Side-chain changes in a minibinder against a Streptomyces primase/polymerase

The target was a Streptomyces protein annotated as containing a bifunctional DNA primase/polymerase N-terminal domain, and the sequence used may be only one domain of it. The binder had 79 residues. All structures and effects described here came from computation, not from experiment.

Target sequence: MTISPRSTPGDRADRTAPSAGTVPRPRPAMDDTPDLRPGTDGDSPATGWLRPTGRVPAVLSAWGHGVLAEVPTGIAWDVVRVPSELGPDTVRRLRATRAPLGPVLTTPLGTDFVVAPGSADGWAVTGTSVLGRGTLVLLPPPETVEPRRVGSRGWLVAPDGRGTLTRAADLRDAYTEALSAAAAAQESAAVEPA

Starting binder: SLEDAIFLYRLAKRRLDRVIAEGPNRPQLVEQQRLHAFIGKWLAELREEAERAGDEDALRRIAEVEREVEAILRDLARR

Predicted starting complex, target first:
Amino acid sequence: MTISPRSTPGDRADRTAPSAGTVPRPRPAMDDTPDLRPGTDGDSPATGWLRPTGRVPAVLSAWGHGVLAEVPTGIAWDVVRVPSELGPDTVRRLRATRAPLGPVLTTPLGTDFVVAPGSADGWAVTGTSVLGRGTLVLLPPPETVEPRRVGSRGWLVAPDGRGTLTRAADLRDAYTEALSAAAAAQESAAVEPA
Amino acid sequence: SLEDAIFLYRLAKRRLDRVIAEGPNRPQLVEQQRLHAFIGKWLAELREEAERAGDEDALRRIAEVEREVEAILRDLARR
């Protein structure tokens, strides 16, 4: 069971409340924000999923210098970390169901699935953890696709330019099947004479 | 936002205190250094925004946390 202690998982109202002397109007400031539609930056990498974090300029700067980008989780999306050995099979199963499949990153700590905000509320799946508010992820450039890695990180599923995110329920189903298959394989191997 | 950064700091500090009390290993210290360095950078960005906005309350809160983060980073560098 995951605790959902806040008014919303996004809790975004606080980010836009610079009250003293600043007038960030609640108007749709369409004309003073960059156009983030396709083609805004020409051939820019797929950063649509990062835009709600407010960190895109910092991310692009880090990638331009060849280093990992640091991004807080729990603001625009969450991350579900599954055991490394189950990441690839989980991806295969998600693809087989044609579910929406967002970015998936191999890391030294596990395989990180970026999931839709709020969709991991109540997440309680054995062997996994949810990276929500209060956590930081390190992202390589989107072209760092497995088997290439930067800082021991590589994309199994690179961001797709459309901001597609995985739904936690779909991830749970795929991961549970992958876990069951791995457990069955271990039981078969353990019965074999040493 | 400033609230997000302060929340991250509180969680990071709690984890650091536990790690120190339990006998830290090198990976844990590296993780803590990265996390607190990031918090410091984020606070500097928020300070610039607060200065432009004339938000004195935000500036006071930011300065307090910046001082604590700087002390933590110095401690971590000595380990």
């Amino acid at each position: 069971m995951t605790i959902s202690p806040r008014s919303t998982p996004g809790d975004r109202a606080d980010r836009t409340a610079p009250s003293a002397g600043t007038v960030p109007r609640p108007r749709p400031a369409m004309d003073d924000t960059p156009d983030l539609r396709p083609g805004t930056d020409g051939d820019s990498p797929a950063t649509g999923w990062l835009r709600p974090t407010g960190r895109v300029p910092a991310v692009l700067s880090a990638w331009g210098h060849g280093v990992l980008a640091e991004v807080p989780t729990g603001i625009a999306w969450d991350v579900v970390r599954v055991p490394s050995e189950l990441g690839p099979d989980t991806v295969r199963r998600l693809r087989a169901t044609r579910a929406p499949l967002g970015p998936v990153l191999t890391t030294p700590l596990g395989t990180d699935f970026v999931v839709a905000p709020g969709s991991a509320d109540g997440w309680a799946v054995t062997g996994t953890s949810v990276l929500g508010r209060g956590t930081l992820v390190l992202l390589p450039p989107p072209e760092t696709v497995e088997p290439r890695r930067v800082g021991s990180r590589g994309w199994l599923v690179a961001p797709d330019g459309r901001g597609t995110l995985t739904r936690a329920a779909d991830l749970r189903d795929a991961y549970t099947e992958a876990l069951s298959a791995a457990a069955a394989a271990q039981e078969s191997a353990a019965v074999e004479p040493a | 936002s400033l609230e997000d950064a302060i929340f991250l700091y509180r969680l990071a500090k709690r984890r650091l205190d536990r790690v120190i009390a339990e006998g830290p290993n090198r990976p844990q210290l590296v993780e803590q250094q990265r996390l607190h360095a990031f918090i410091g950078k984020w606070l500097a960005e928020l300070r610039e925004e607060a200065e432009r906005a004339g938000d004195e309350d935000a500036l006071r809160r930011i300065a307090e946390v910046e001082r604590e983060v700087e002390a933590i980073l110095r401690d971590l560098a000595r380990r």

The site combined a helical stretch around target R55, strand residues including E70, P72 and L136, and a loop containing R133 and G134. Binder helix 1 lay along that loop, while helix 2 covered the strands and reached R55. Each mutant was compared with the baseline, meaning the best design up to that point. All mutations were in the binder.

Mutant 1. R15Y replaced a helix 1 arginine that hydrogen-bonded to the backbone of target G134. Against the baseline, the variant lost on predicted affinity and was dropped. It could not be placed reliably on the target. A rigid tyrosine probably could not reach the backbone as the long, flexible arginine had.

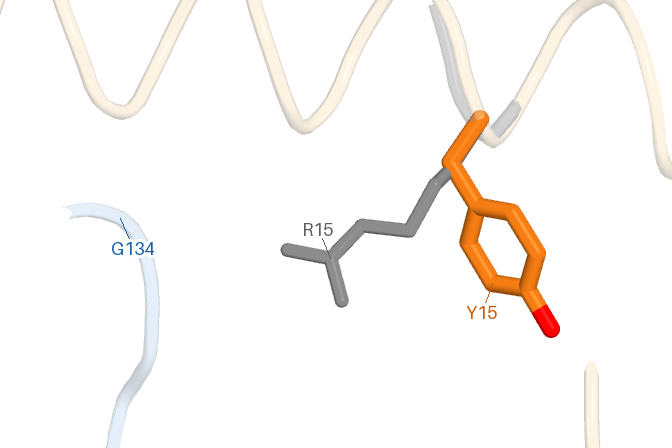
R15Y near target G134, with the old side chain in gray, the new one in orange and target residues in blue. Only one of the repeated predictions is pictured each time, with dashes for its possible hydrogen bonds; the text follows the consensus of the predictions, so the two can differ.

Mutant 2. E3L changed a helix 1 glutamate that had no lasting contact with the target. Under E3L, predicted affinity went down, so E3 stayed. The model settled on no dependable binding position, a result that the contacts did not explain.

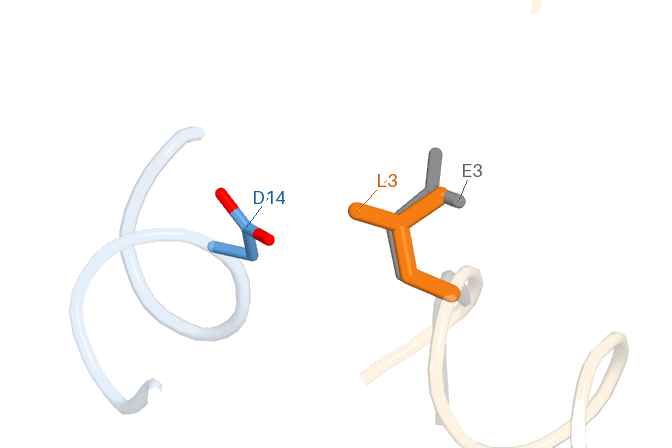
E3L shown with target D14.

Mutant 3. K41Y removed a helix 2 lysine that formed a salt bridge with target E70. If this mutation were made, binding would probably be compromised, and the baseline stood. The placement of the binder became uncertain. Tyrosine has no positive charge to offer E70, which may account for the loss.

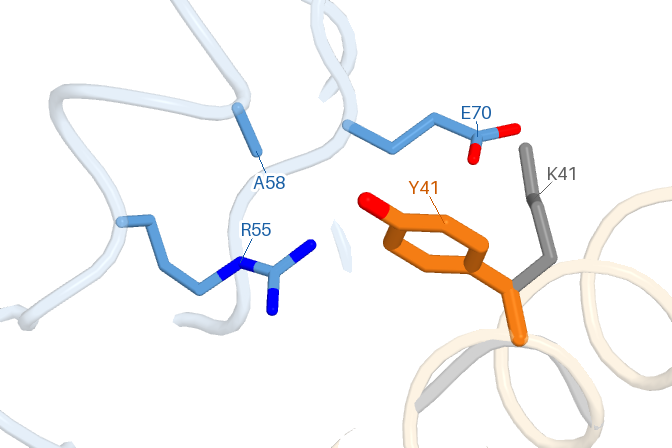
K41Y beside target R55, A58 and E70.

Mutant 4. D4N+H36F changed a helix 1 aspartate that was salt-bridged to target R133 and a helix 2 histidine with no regular target contact. In the prediction, the pair appeared to boost binding, and it became the baseline. The binder shifted, and N4 hydrogen-bonded to the backbone of target P52 and T53 while resting against I75. Binder F7 moved from target R133 to I75, L8 reached P72, and L11 moved from G134 to G74. F36 also stayed clear of the target. A neutral amide suits exposed backbone because it can both donate and accept hydrogen bonds, but neither mutation was tested alone, so the credit belonged to the pair.

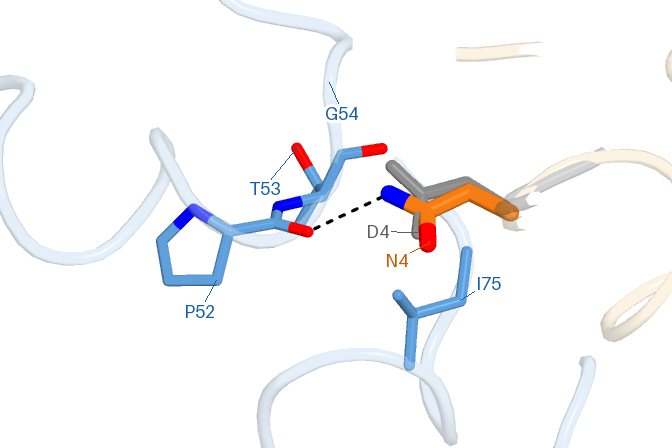
D4N with target P52, T53, G54 and I75.

Mutant 5. L8E+L11D put acids in place of the helix 1 leucines that lay against target P72 and G74, respectively. Of the two designs, the better predicted binder was the baseline, by a wide margin. No credible complex emerged for the mutant. Burying charges against a largely nonpolar surface was probably costly, although the share of each mutation was unknown.

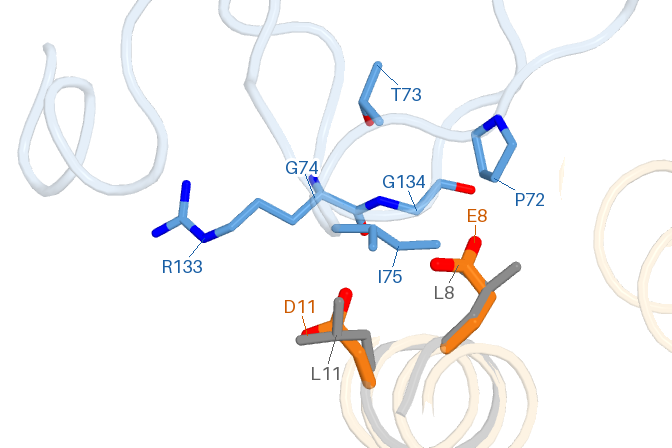
L8E+L11D near target P72, G74, I75 and R133.

Mutant 6. L8F put an aromatic ring in place of the leucine that touched target P72. After L8F, predicted affinity was higher, and the mutation was carried forward. F8 retained P72 and also reached target I75, G134, T135 and L136. Nearby, binder W42 picked up contact with P72, while L35 lost G134. The broad ring seemed to fill a hydrophobic space that leucine had only partly occupied, bridging both sides of the site.

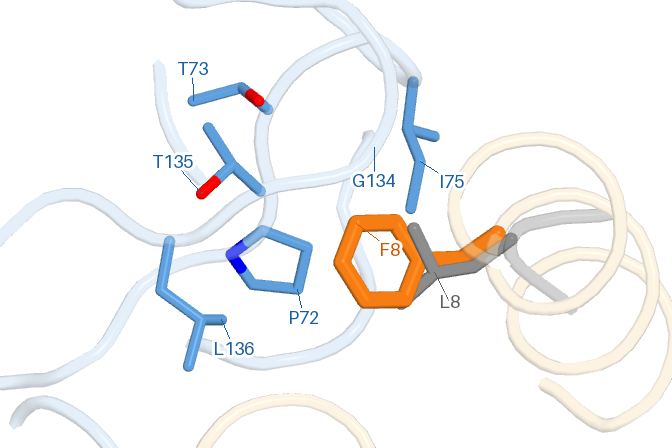
L8F among target P72, I75, G134, T135 and L136.

Mutant 7. L11Q placed a polar amide where leucine now rested on target G74 and R133. Against the baseline, the variant lost on computed affinity, so L11 remained. Q11 touched only R133. Binder F7 slid from target I75 to R133, N4 lost its hydrogen bond to T53, and F8 left L136. Fresh contacts, including a salt bridge from binder K41 to target E70, did not make up the difference. Leucine's fit against G74 may have helped to seat the whole helix.

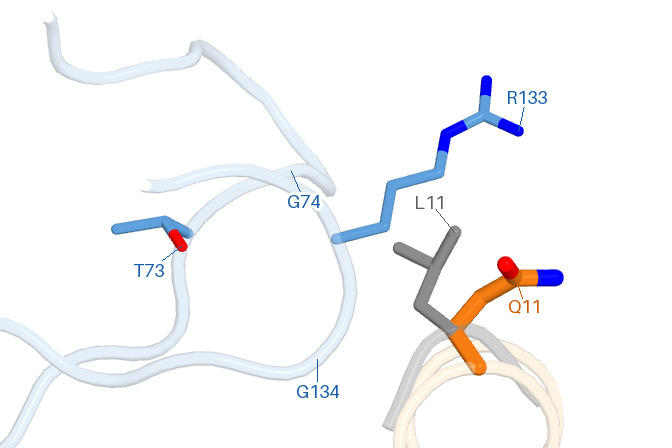
L11Q beside target G74, R133 and G134.

Mutant 8. L35F enlarged a helix 2 leucine that sat against target T135 and L136. Under L35F, predicted affinity went down sharply, and the mutant was discarded. Its position on the target was poorly defined. The bulky, wholly nonpolar ring may have fitted badly against this strand.

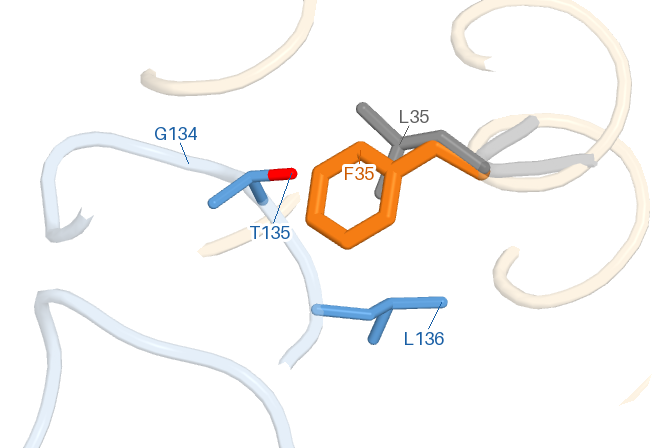
L35F near target G134, T135 and L136.

Mutant 9. F7H+E31Q changed the helix 1 phenylalanine that lay on target I75 and a helix 2 glutamate that only grazed target T135. If both were made, binding would probably be badly compromised, so neither was kept. The model gave no trustworthy arrangement of the chains. A smaller, more polar ring would be a poorer partner for isoleucine, but E31Q could also have contributed.

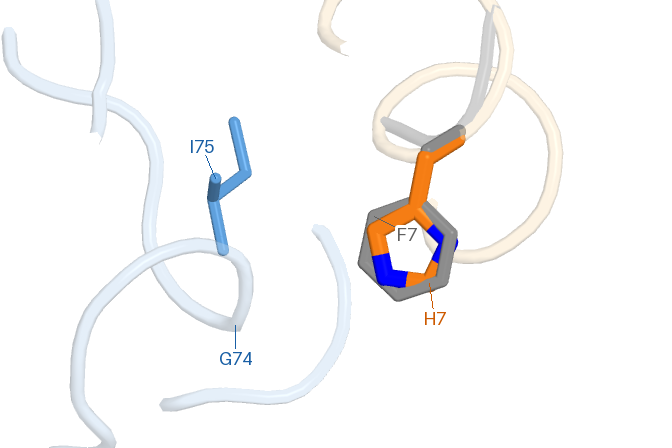
F7H with target G74 and I75.

Mutant 10. L35H returned to the leucine against target T135 and L136. According to the model, histidine appeared to boost binding, and this mutant became the baseline. H35 preserved the packing and added hydrogen bonds to target T135 and the backbone of G134. Binder R15 also gained a hydrogen bond to the backbone of target L131. The contrast with L35F suggested that a ring helped here when it was compact and could satisfy the polar groups along the strand.

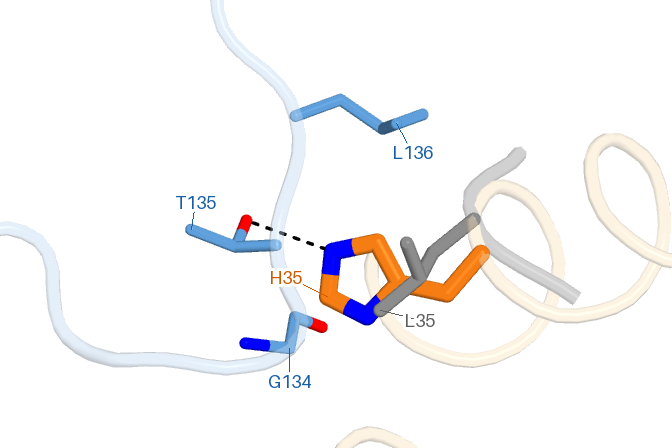
L35H near target G134, T135 and L136.

Mutant 11. F8V+F38I shrank two aromatic residues. F8 spanned target P72, I75 and G134 through L136, while F38 on helix 2 covered R55, E70, P72 and L136. Between baseline and variant, the baseline was by far the better predicted binder and was retained. The variant found no well-supported binding mode. Smaller, branched side chains presumably left gaps at the center of the interface.

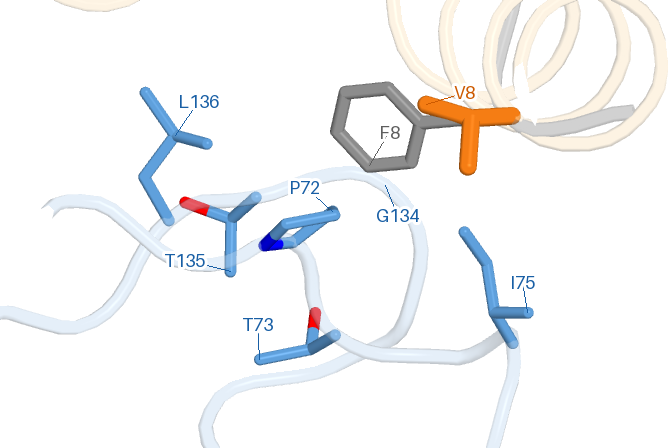
F8V among target P72, I75, G134, T135 and L136.

Mutant 12. L11V shortened the leucine that contacted target G74 and R133. After L11V, expected affinity was much lower, and leucine was kept. V11 touched R133 and G134 but missed G74. Binder N4 lost its hydrogen bonds to target P52 and T53, and F7 again traded I75 for R133. Together with L11Q, this suggested that the position needed leucine's shape as well as its nonpolar character. Valine is also less favorable in a helix.

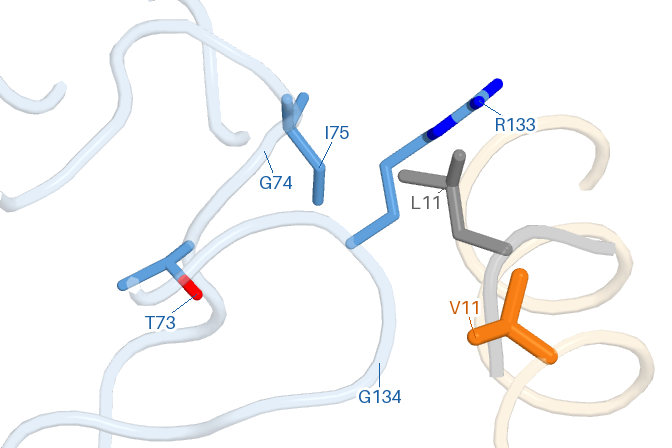
L11V beside target G74, R133 and G134.

Mutant 13. N4Q lengthened the asparagine that hydrogen-bonded to the backbone of target P52 and T53 and touched I75. Against the baseline, the variant lost heavily on predicted affinity and was set aside. It could not be docked with any certainty. The amide chemistry was unchanged, so the extra methylene was probably too much for the available space.

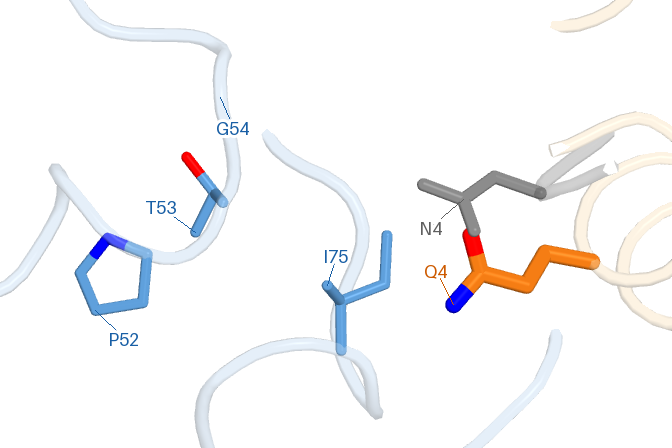
N4Q with target P52, T53, G54 and I75.

Mutant 14. F7W+R15K changed the ring on target I75 and the arginine that now hydrogen-bonded to the backbone of target L131 and R133 and lay against T135. Under this pair, modelled affinity went down, leaving the baseline in place. W7 kept I75 and added a hydrogen bond to the backbone of target G74, whereas K15 merely brushed R133, G134 and T135. Losing arginine's branched set of hydrogen-bond donors may have outweighed the new bond, though the mutations were not separated.

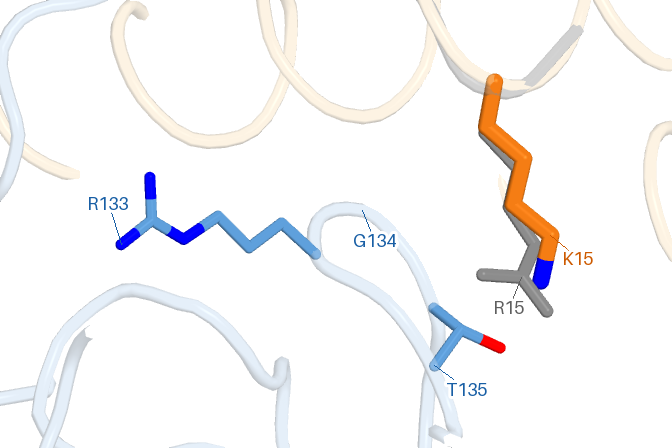
R15K near target R133, G134 and T135.

Mutant 15. L11P+R34I replaced the leucine on target G74 and R133 and a helix 2 arginine that by now only skimmed target L136. If these mutations were made, binding would probably be severely compromised, and they were not adopted. The binder shifted, with P11 touching only R133 and I34 meeting target L138. Binder N4 lost its hydrogen bonds to target P52 and T53, and F7 left I75. Proline disrupts helices, and the pattern resembled L11V, which made P11 the likelier cause.

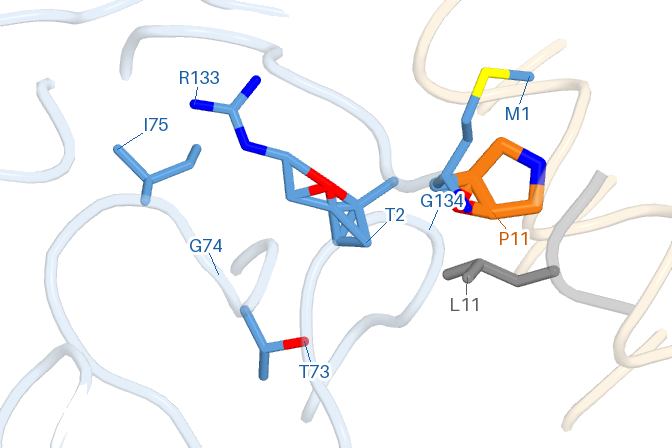
L11P near target G74, I75, R133 and G134.

Mutant 16. R34K+F38I altered the same lightly engaged arginine and the phenylalanine covering target R55, E70, P72 and L136. In the prediction, the pair appeared to compromise binding greatly, so the baseline continued. No convincing complex was obtained. R34K was conservative, and F38I had now featured in two large losses, so removal of the ring was the probable cause, although it was never tested alone.

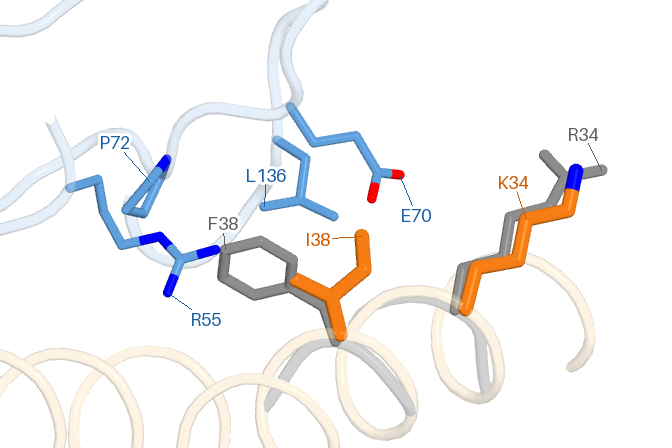
R34K+F38I with target R55, E70, P72 and L136.

Mutant 17. N4S shortened the asparagine that bonded to the backbone of target P52 and T53. Of the baseline and the variant, neither was clearly the better predicted binder, and N4 stayed. S4 made only faint contact with target P52, T53, G54 and I75. The tie suggested that asparagine's hydrogen bonds were dispensable and, given N4Q, that small size mattered more.

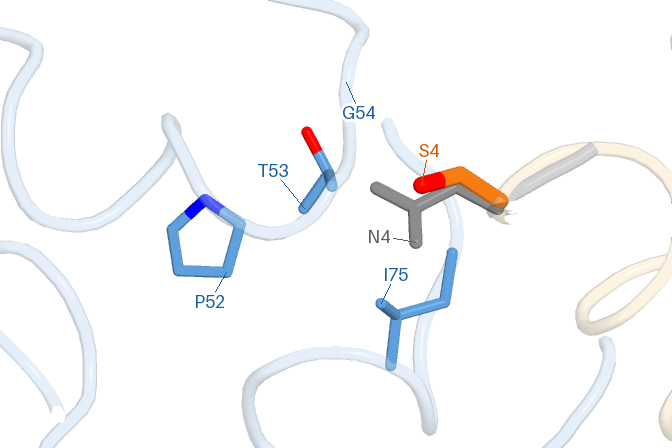
N4S with target P52, T53, G54 and I75.

Mutant 18. A12L enlarged a helix 1 alanine that lay just within reach of target G134. After A12L, predicted affinity was much lower, and alanine was retained. L12 pressed against G134, but binder H35 lost its hydrogen bond to that residue's backbone, and R15 lost contact with target T135. The added bulk probably crowded its neighbors away from the target.

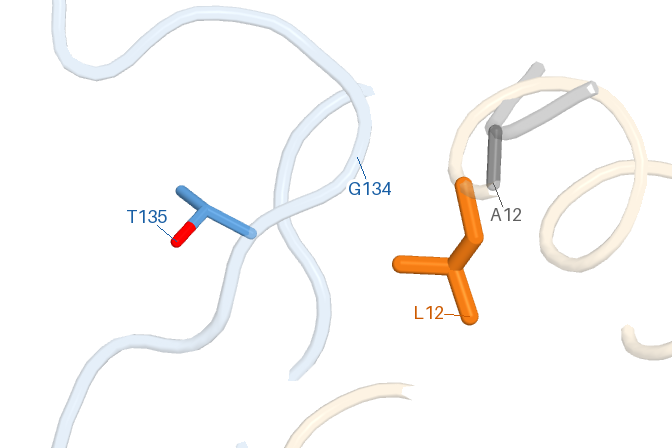
A12L beside target G134 and T135.

The best design overall was mutant 10, which carried D4N+L8F+L35H+H36F and was predicted to bind far better than the start, with a confidently modelled interface.

Final binder: SLENAIFFYRLAKRRLDRVIAEGPNRPQLVEQQRHFAFIGKWLAELREEAERAGDEDALRRIAEVEREVEAILRDLARR

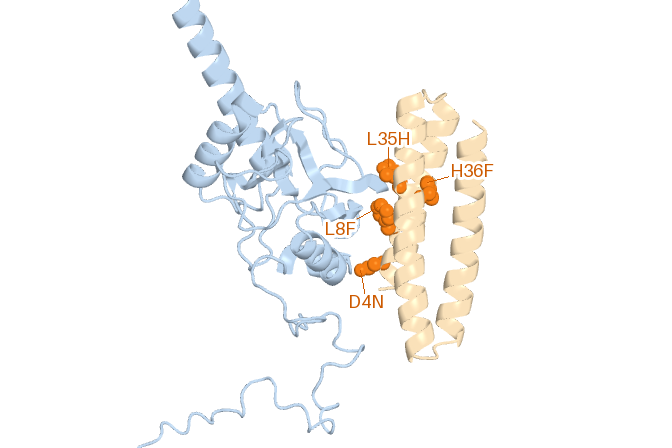
The whole final complex, with the target in pale blue, the binder in pale orange and side chains that differ from the start as orange spheres.

The predictions favored an aromatic core, with binder F8 and F38 covering target P72 and L136, F7 on I75, and W42 on P72 and R55. Beside this core, leucine at binder position 11 suited target G74 and R133 better than any replacement tried. Around the target's L131 to T135 stretch, the predictions favored hydrogen-bonding side chains, namely arginine at binder position 15 and histidine at 35. Binder position 4 took a small, neutral, polar residue, either asparagine or serine, while E45 paired with target R55 in a salt bridge that was never tested.

The predictions argued against extra bulk at binder positions 4 and 12, phenylalanine at 35, and tyrosine at 15 or 41. On the weaker evidence of paired mutations, they also argued against acids at 8 and 11, proline at 11, and smaller side chains in place of the rings at 7, 8 and 38.